Client: The target is the TNase-like domain-containing protein from Sphingomonadales: MFGIFLLAAVTVVDGDTLRLDGERVRLVGIDAPEIHGCQAGRACAPGDGQASKRSLQNLMNGSLSIRRVGHDRYGRTLAHVYVNGVNVACEQIGRGQAVYMRKWDNGLELARECR

The starting binder is this nanobody, numbered sequentially along its chain: QVQLVETGGGLVQPGGSLRLSCTASGFPLSRFSMNWVRQAPGKGLEWLSGIGVILGDTYYADSVKGRFTISRDNAKNTLYLQMNSLQPDDTAVYFCARRAGFSSRARFDYWGQGTQVTVSS

Structure prediction before any mutation:
């Protein structure tokens, strides 16, 4: 019998953020374009926020696993999320739907996985 | 509009060298895995070399390892293939191609028109 995987409801919030039931999850090492526009004075990832969100939604079809690495100041879980063994942050970068942010990739963990 | 344009092909004698260029427009090539692929007369596509998105690490097929070098110039948005010690079997149309994702099964979503390389006495 193939194992029991995600029983939690998965909701994609935007191109770099998920909810697993009540847990807010922020993908390590990437920044996705804003859905609601870029606020003045903020450096925003280029691109279409809705397209980036749809891209992440499409990636969530499969066996999900998560490796939690911490929390940000907003209480979101910082994590690597894998679907069918592929780090979805790497896929977002590879599809041009998010940008790599070295300052958010502690120890270059994402960079080494996205080679 | 995404476009890739290869230049630098031509006729060269065995043992010679060429440098191919691929200029990208419509996207920064530094944000994608960029690759060289060739097609010899009557043959299928052969992947030759790639450069990774984040670390810029380079990869080569065994058939070209040690003779070909992939590189890029992000300021010029241009990918290069330096080809040394060319032999008649290197005769092919050479394409640059952009990878459409990350996974090992990712496809190439944009291709240049190709540039002909002919190695002949």
């Amino acid at each position: 019998m193939f194992g029991i995987f995600l029983l939690a409801a998965v909701t994609v919030v935007d191109g770099d953020t998920l909810r697993l039931d009540g847990e807010r999850v922020r993908l390590v090492g990437i920044d996705a374009p804003e859905i609601h526009g870029c606020q003045a004075g903020r450096a925003c990832a280029p691109g279409d926020g809705q397209a980036s969100k749809r891209s992440l939604q499409n990636l969530m079809n499969g066996s999900l696993s998560i490796r939690r690495v911490g929390h940000d100041r907003y209480g979101r879980t910082l994590a690597h999320v894998y679907v069918n063994g592929v780090n979805v942050a790497c896929e977002q970068i590879g599809r041009g739907q998010a940008v790599y942010m070295r300052k958010w990739d502690n120890g270059l963990e994402l960079a080494r996985e996205c080679r | 509009q995404v476009q890739l344009v290869e230049t630098g092909g031509g006729l060269v004698q065995p043992g010679g060298s060429l440098r191919l260029s691929c200029t990208a427009s419509g996207f920064p090539l530094s944000r994608f895995s960029m690759n060289w692929v060739r097609q010899a007369p009557g043959k299928g596509l052969e992947w030759l070399s790639g450069i990774g998105v984040i670390l810029g690490d380079t990869y080569y097929a065994d058939s070209v390892k040690g003779r070909f070098t992939i590189s890029r110039d992000n300021a010029k948005n241009t990918l290069y293939l330096q080809m040394n010690s060319l032999q008649p079997d290197d005769t092919a149309v050479y394409f640059c191609a952009r990878r459409a994702g990350f996974s090992s099964r990712a496809r190439f979503d944009y291709w240049g028109q190709g540039t002909q390389v002919t190695v002949s006495s």

Consultant: All the structures and binding outcomes here are computed, and none is measured.

Client: Does R31E improve binding to the target?

Consultant: No, predicted binding is far worse. In the binder's CDR1 loop, Arg31 hydrogen-bonds to the backbone of target Ala98 and rests against Val99. With glutamate, no reliable binding pose emerges, plausibly because this shorter, negative side chain cannot donate that hydrogen bond.

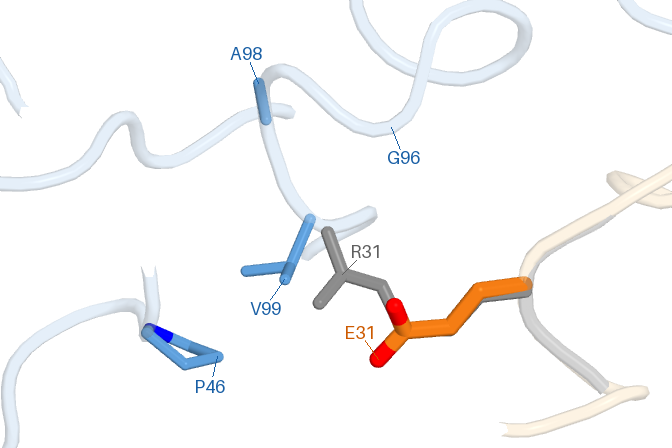
R31E is overlaid on the earlier pose, with the old side chain gray, the new one orange, and target Ala98 and Val99 blue. Here and below, any dashes link polar atoms that lie close in one sampled model; a bond that most other predictions lack is treated as absent in the text.

Client: Is it true that I54V+Y59K would leave binding unaffected?

Consultant: No, predicted binding rises, and this candidate becomes the running best. In CDR2, Val54 meets the same largely hydrophobic patch as isoleucine: target Ile93, Tyr100, Ala111 and Cys114. Binder residue 59 only grazes target Arg115, before and after. These contacts don't explain the gain, and neither mutation can take sole credit.

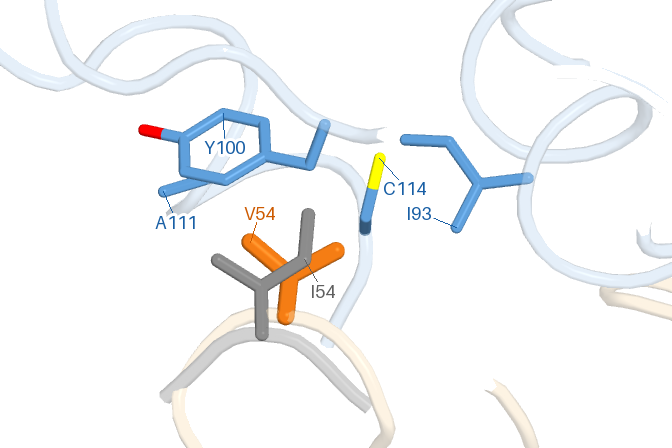
I54V is shown with target Ile93, Tyr100, Ala111 and Cys114.

Client: How would G101Q+S103Y change the binder's engagement with the target?

Consultant: It weakens predicted engagement sharply. In CDR3, Gly101 skims target Glu91, Gly94 and Arg95, while Ser103 touches target Val86 and hydrogen-bonds to Glu91 through both backbone and side chain. The candidate cannot be placed with confidence. Larger residues may crowd this loop, though either mutation could be responsible.

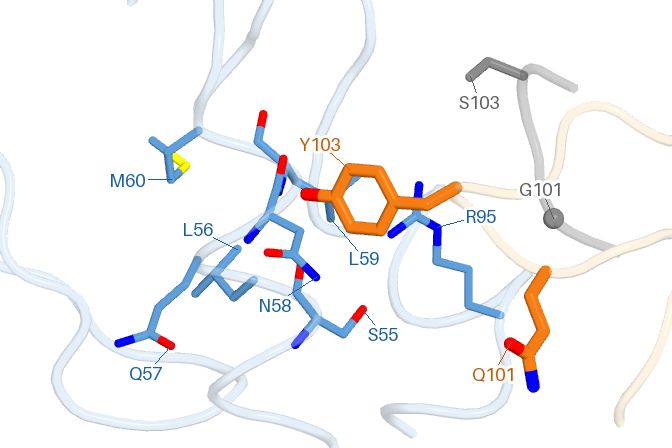
G101Q+S103Y is overlaid on the earlier pose, with target Leu59, Met60 and Arg95.

Client: Is the R31N candidate going to bind the target worse?

Consultant: Yes, far worse in the prediction. In the running best, Arg31 hydrogen-bonds to the backbone of target Gly96 and lies against Val99. Asparagine gives no dependable pose. It can donate hydrogen bonds, so what it lacks may be arginine's reach or charge.

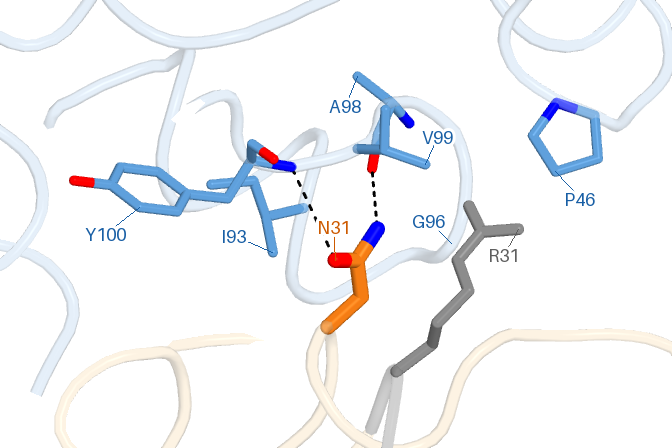
R31N is shown with target Gly96, Ala98 and Val99.

Client: Following R31Y+V54I, how does the binder compare with the running best?

Consultant: It is predicted to bind far worse. The pose becomes uncertain, leaving no clear replacement for Arg31's contacts with target Gly96 and Val99. Binder Ile54 fits the patch around target Ile93 in the starting design, so Tyr31 is the likelier cause, although this pair doesn't isolate it.

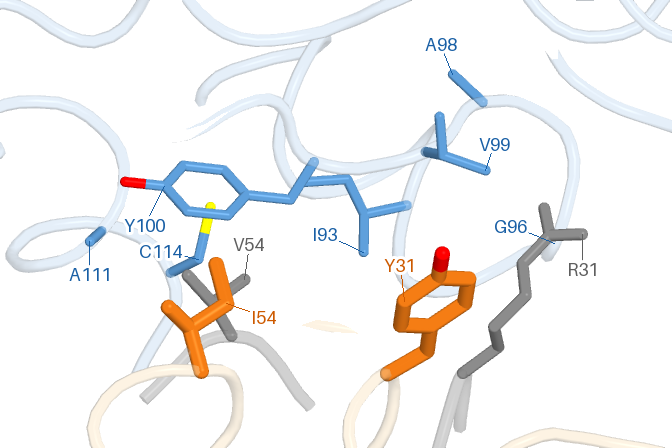
R31Y+V54I is shown with target Ile93, Gly96, Val99 and Tyr100.

Client: Could you say whether the binder attaches better after R31I+S103Y?

Consultant: No, it is expected to attach far less well, and it has no convincing pose. Isoleucine's side chain cannot reproduce Arg31's hydrogen bond to target Gly96, and tyrosine may be too bulky for Ser103's place beside target Val86 and Glu91. Either or both could matter.

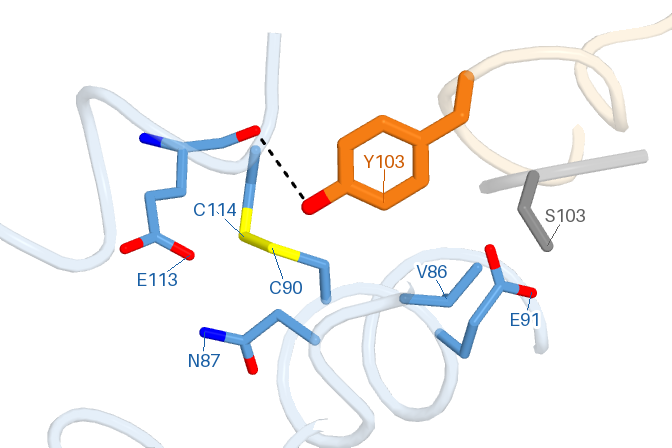
S103Y is shown with target Val86, Cys90 and Glu91.

Client: Does F102T improve binding?

Consultant: No, modelled binding is much worse. Phe102 in CDR3 nestles against target Val86, Cys90, Glu91, Cys114 and Arg115. Threonine keeps the Cys90 contact and the backbone hydrogen bond to Glu91, and adds a side-chain bond to Glu91. Elsewhere, binder Asp57 gains a salt bridge to target Arg115, binder Leu55 loses touch with that arginine, and binder Gly101 gains a backbone hydrogen bond to target Gly94. The new polar contacts apparently cannot replace the ring's broad packing.

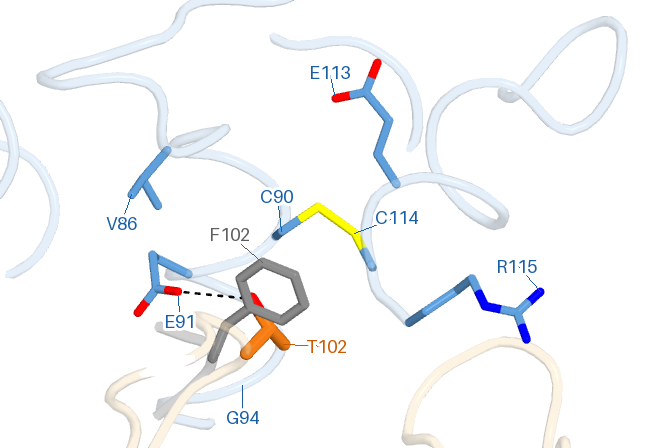
F102T is shown with target Val86, Cys90, Glu91, Cys114 and Arg115.

Client: Is it true that F32Y+G101E would leave binding unaffected?

Consultant: No, predicted binding drops steeply. Phe32 in CDR1 lies against target Gly96, and binder Gly101 sits near target Glu91. The candidate has no trustworthy pose. Glutamate might crowd the loop or repel Glu91, but its effect cannot be separated from that of tyrosine's added hydroxyl.

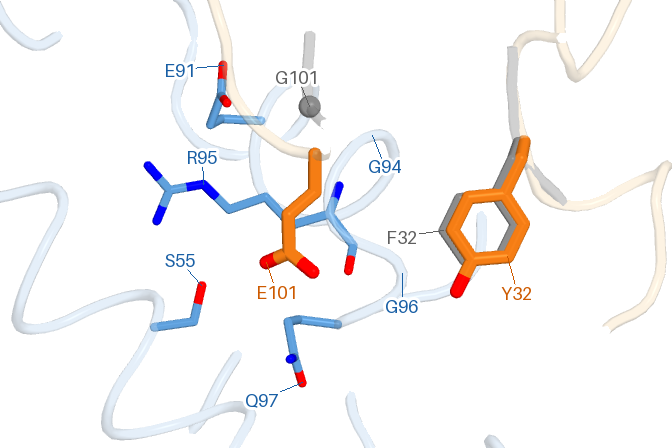
F32Y+G101E is overlaid on the earlier pose, with target Glu91, Gly94, Arg95 and Gly96.

Client: How would S103N change engagement?

Consultant: It weakens engagement in the prediction. Asn103 keeps the backbone hydrogen bond to target Glu91, but loses serine's side-chain bond to it and the contact with Val86. Binder Phe102 trades target Val86 for Gly94, and binder Leu55 loses target Arg115. The smaller serine seems to seat the loop better.

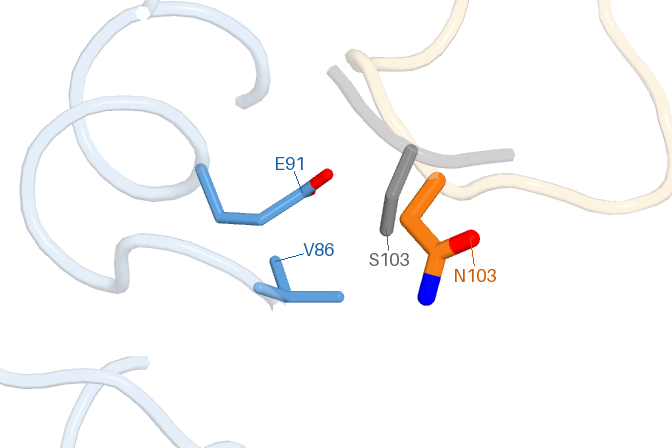
S103N is shown with target Val86 and Glu91.

Client: Is the A100Y candidate going to bind worse?

Consultant: No, it is predicted to bind better, and it becomes the running best. Ala100 in CDR3 hardly reaches target Gly94 and Arg95, whereas tyrosine lies against Arg95. Binder Phe32 also gains contact with Arg95, and binder Gly101 forms a backbone hydrogen bond with Gly94. Aromatic rings pair well with arginine, which may outweigh the costs: binder Arg105 approaches the like-charged Arg95, Phe102 loses target Arg115, and Ser103 loses its backbone bond to target Glu91.

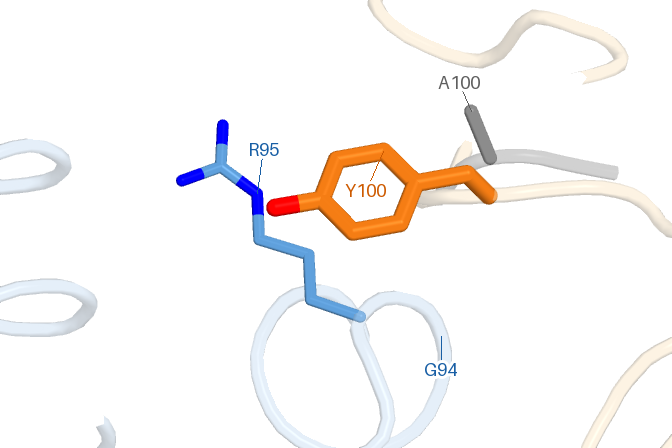
A100Y is shown with target Gly94 and Arg95.

Client: Following F32S, how does the binder compare with the running best?

Consultant: Its computed binding is far worse. Phe32 covers target Arg95 and Gly96, while serine makes no lasting contact. Binder Arg31 also loses its hydrogen bond to Gly96, suggesting that the ring helps position its neighbour.

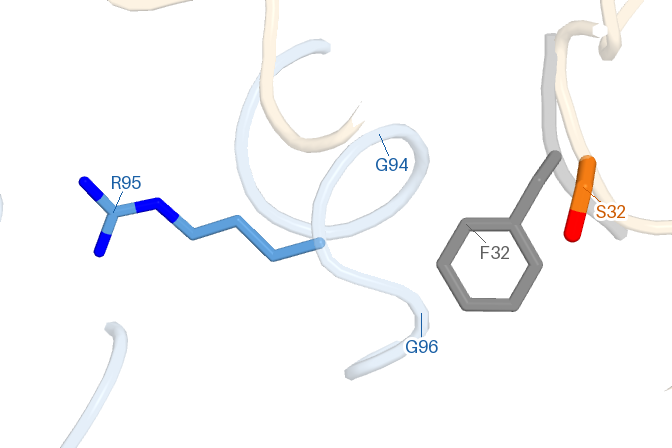
F32S is shown with target Gly94, Arg95 and Gly96.

Client: Could you say whether the binder attaches better after L55E+F102I?

Consultant: No, predicted attachment is much poorer. Leu55 in CDR2 touches target Ala111 and Arg115; glutamate keeps Ala111 and forms a salt bridge with target Arg102. Binder Ile102 retains target Cys90, Cys114 and the backbone bond to Glu91, and adds Gly94, but no longer packs against Val86 or Glu91. Binder Ser103 gains hydrogen bonds to Glu91. Lost packing may again outweigh polar gains, though neither mutation is isolated.

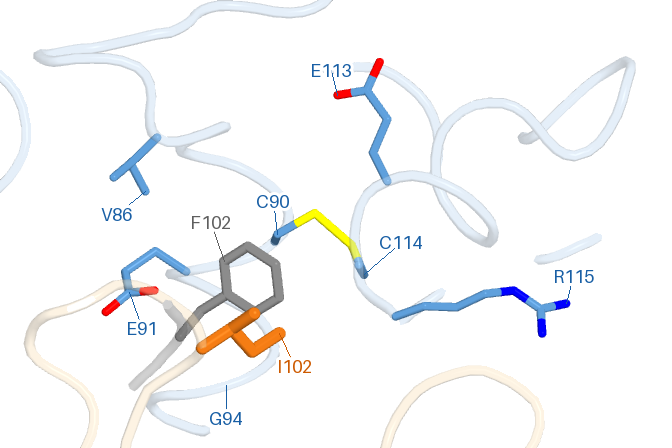
F102I is shown with target Val86, Cys90, Glu91, Gly94 and Cys114.

Client: Does K59D improve binding?

Consultant: No, it makes predicted binding worse. Lys59 only brushes target Arg115, and aspartate finds no steady partner, despite carrying the opposite charge to arginine. Binder Phe102 gains Arg115, but both it and Ser103 lose target Val86. The effect may be indirect, since the contacts at position 59 don't explain it.

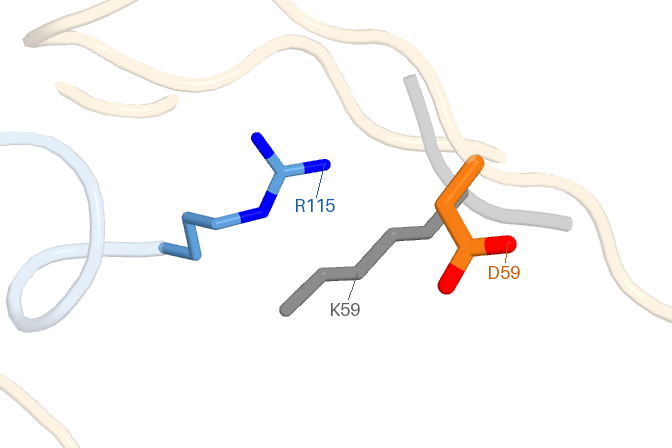
K59D is shown with target Arg115.

Client: Is it true that R31H would leave binding unaffected?

Consultant: No, binding is expected to drop. His31 makes only glancing contact with target Pro46, Ile93 and Val99, and lacks arginine's hydrogen bond to Gly96. Histidine is shorter and mostly neutral, which again suggests a need for reach or positive charge.

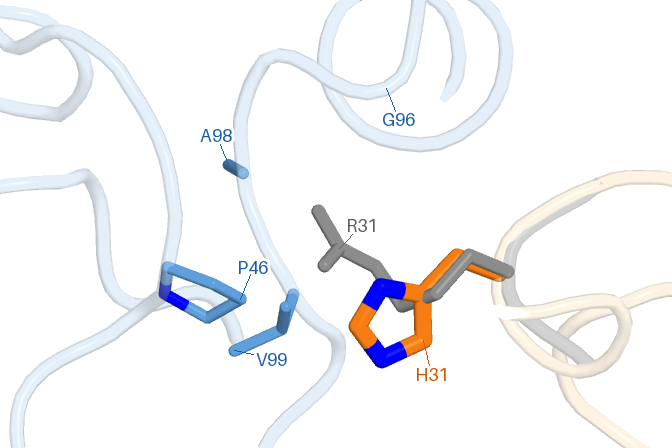
R31H is shown with target Pro46, Gly96 and Val99.

Client: How would R31S+R99G change engagement?

Consultant: It greatly weakens modelled engagement, leaving no reliable pose. Serine is probably too short to replace Arg31 against target Gly96 and Val99. Arg99 in CDR3 only grazes target Gly94, but glycine there could loosen the loop, so both mutations may contribute.

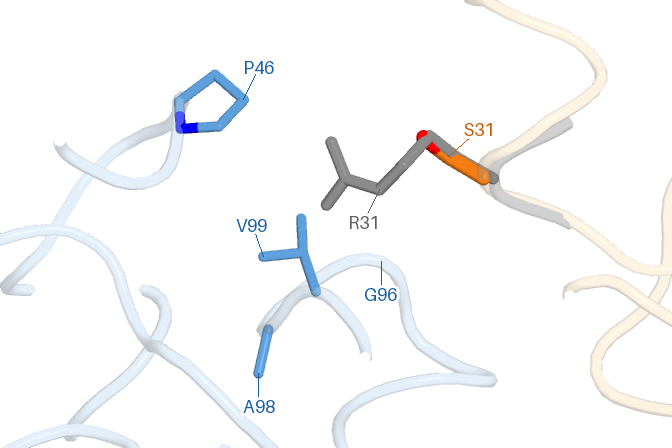
R31S is overlaid on the earlier pose, with target Gly96, Ala98 and Val99.

Client: Is the V54Y candidate going to bind worse?

Consultant: Yes, far worse by prediction. Tyrosine meets the same target residues as valine: Ile93, Tyr100, Ala111 and Cys114. However, binder Phe32 loses its contact with target Arg95, and binder Arg105 is no longer near that arginine. The large ring may shift how the binder sits, though its own contacts don't explain the drop.

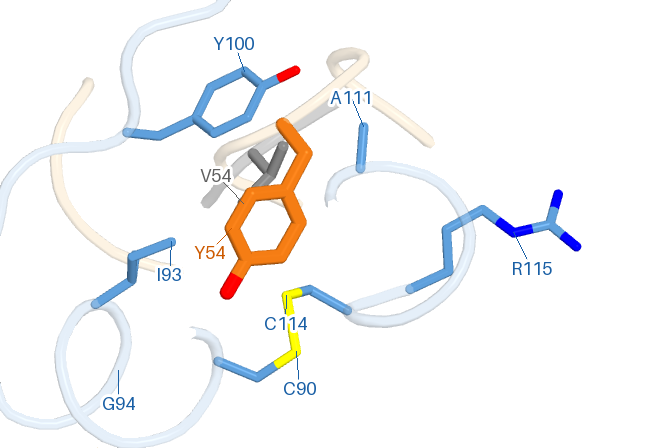
V54Y is shown with target Ile93, Tyr100, Ala111 and Cys114.

Client: Following Y100A+R105L, how does the binder compare with the running best?

Consultant: It is predicted to bind far worse. Ala100 gives up tyrosine's packing against target Arg95 and merely skims Gly94. Leu105, also in CDR3, removes the like charge near Arg95 but makes no stable contact. Binder Phe102 trades target Val86 for Arg115. Losing the tyrosine probably hurts, given the A100Y result, while leucine's share is unknown.

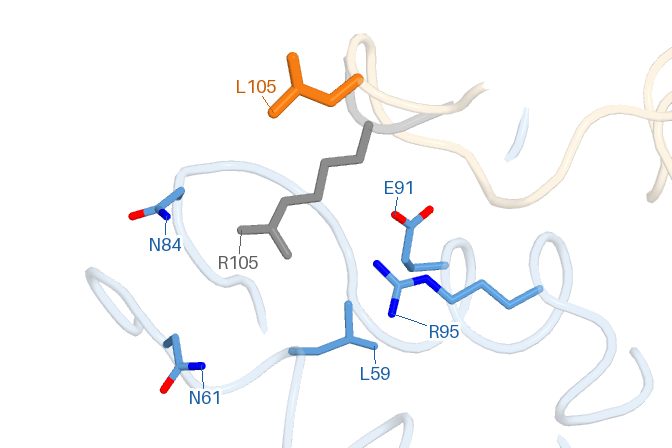
R105L is shown with target Leu59, Glu91 and Arg95.

Client: Which candidate is best overall?

Consultant: The one carrying I54V+Y59K+A100Y. Its predicted binding is far better than the starting design's, and its interface is modelled with confidence. Its sequence is: QVQLVETGGGLVQPGGSLRLSCTASGFPLSRFSMNWVRQAPGKGLEWLSGIGVVLGDTKYADSVKGRFTISRDNAKNTLYLQMNSLQPDDTAVYFCARRYGFSSRARFDYWGQGTQVTVSS

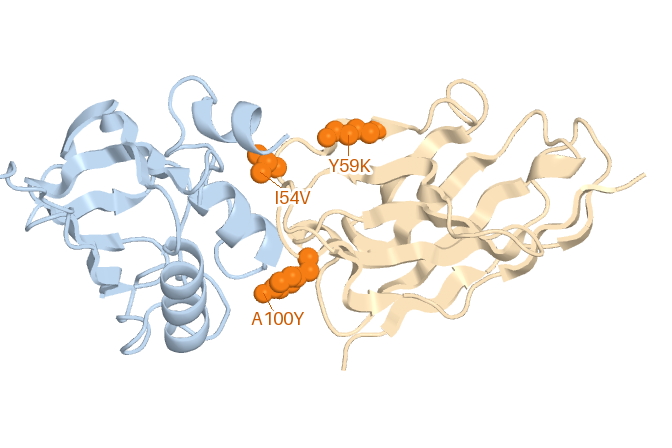
The whole final complex shows the target in pale blue and the binder in pale orange, with the side chains of I54V+Y59K+A100Y as orange spheres.

Client: What does this target want from a binder?

Consultant: The predictions favor aromatic and hydrophobic packing, supported by hydrogen bonds to the target's backbone. In CDR1, that means Arg31 reaching target Gly96 and Val99, with the Phe32 ring against target Arg95 and Gly96. In CDR2, they favor aliphatic side chains: Val53 on target Ile93, a compact Val54 in the patch formed by target Ile93, Tyr100, Ala111 and Cys114, and Leu55 beside target Ala111 and Arg115. Lysine fares better than aspartate at binder position 59, for unclear reasons.

In CDR3, they favor the binder's Tyr100 against target Arg95, and Phe102 spanning target Val86, Cys90, Glu91 and Cys114. A small serine suits binder position 103, and glycine appears to suit 101, although its replacements come only in pairs with other mutations.

The predictions argue against replacing the binder's Arg31, shrinking its rings at 32 or 102, putting a bulky ring at 54, or enlarging 103. They also caution against giving up broad packing for an extra salt bridge or hydrogen bond.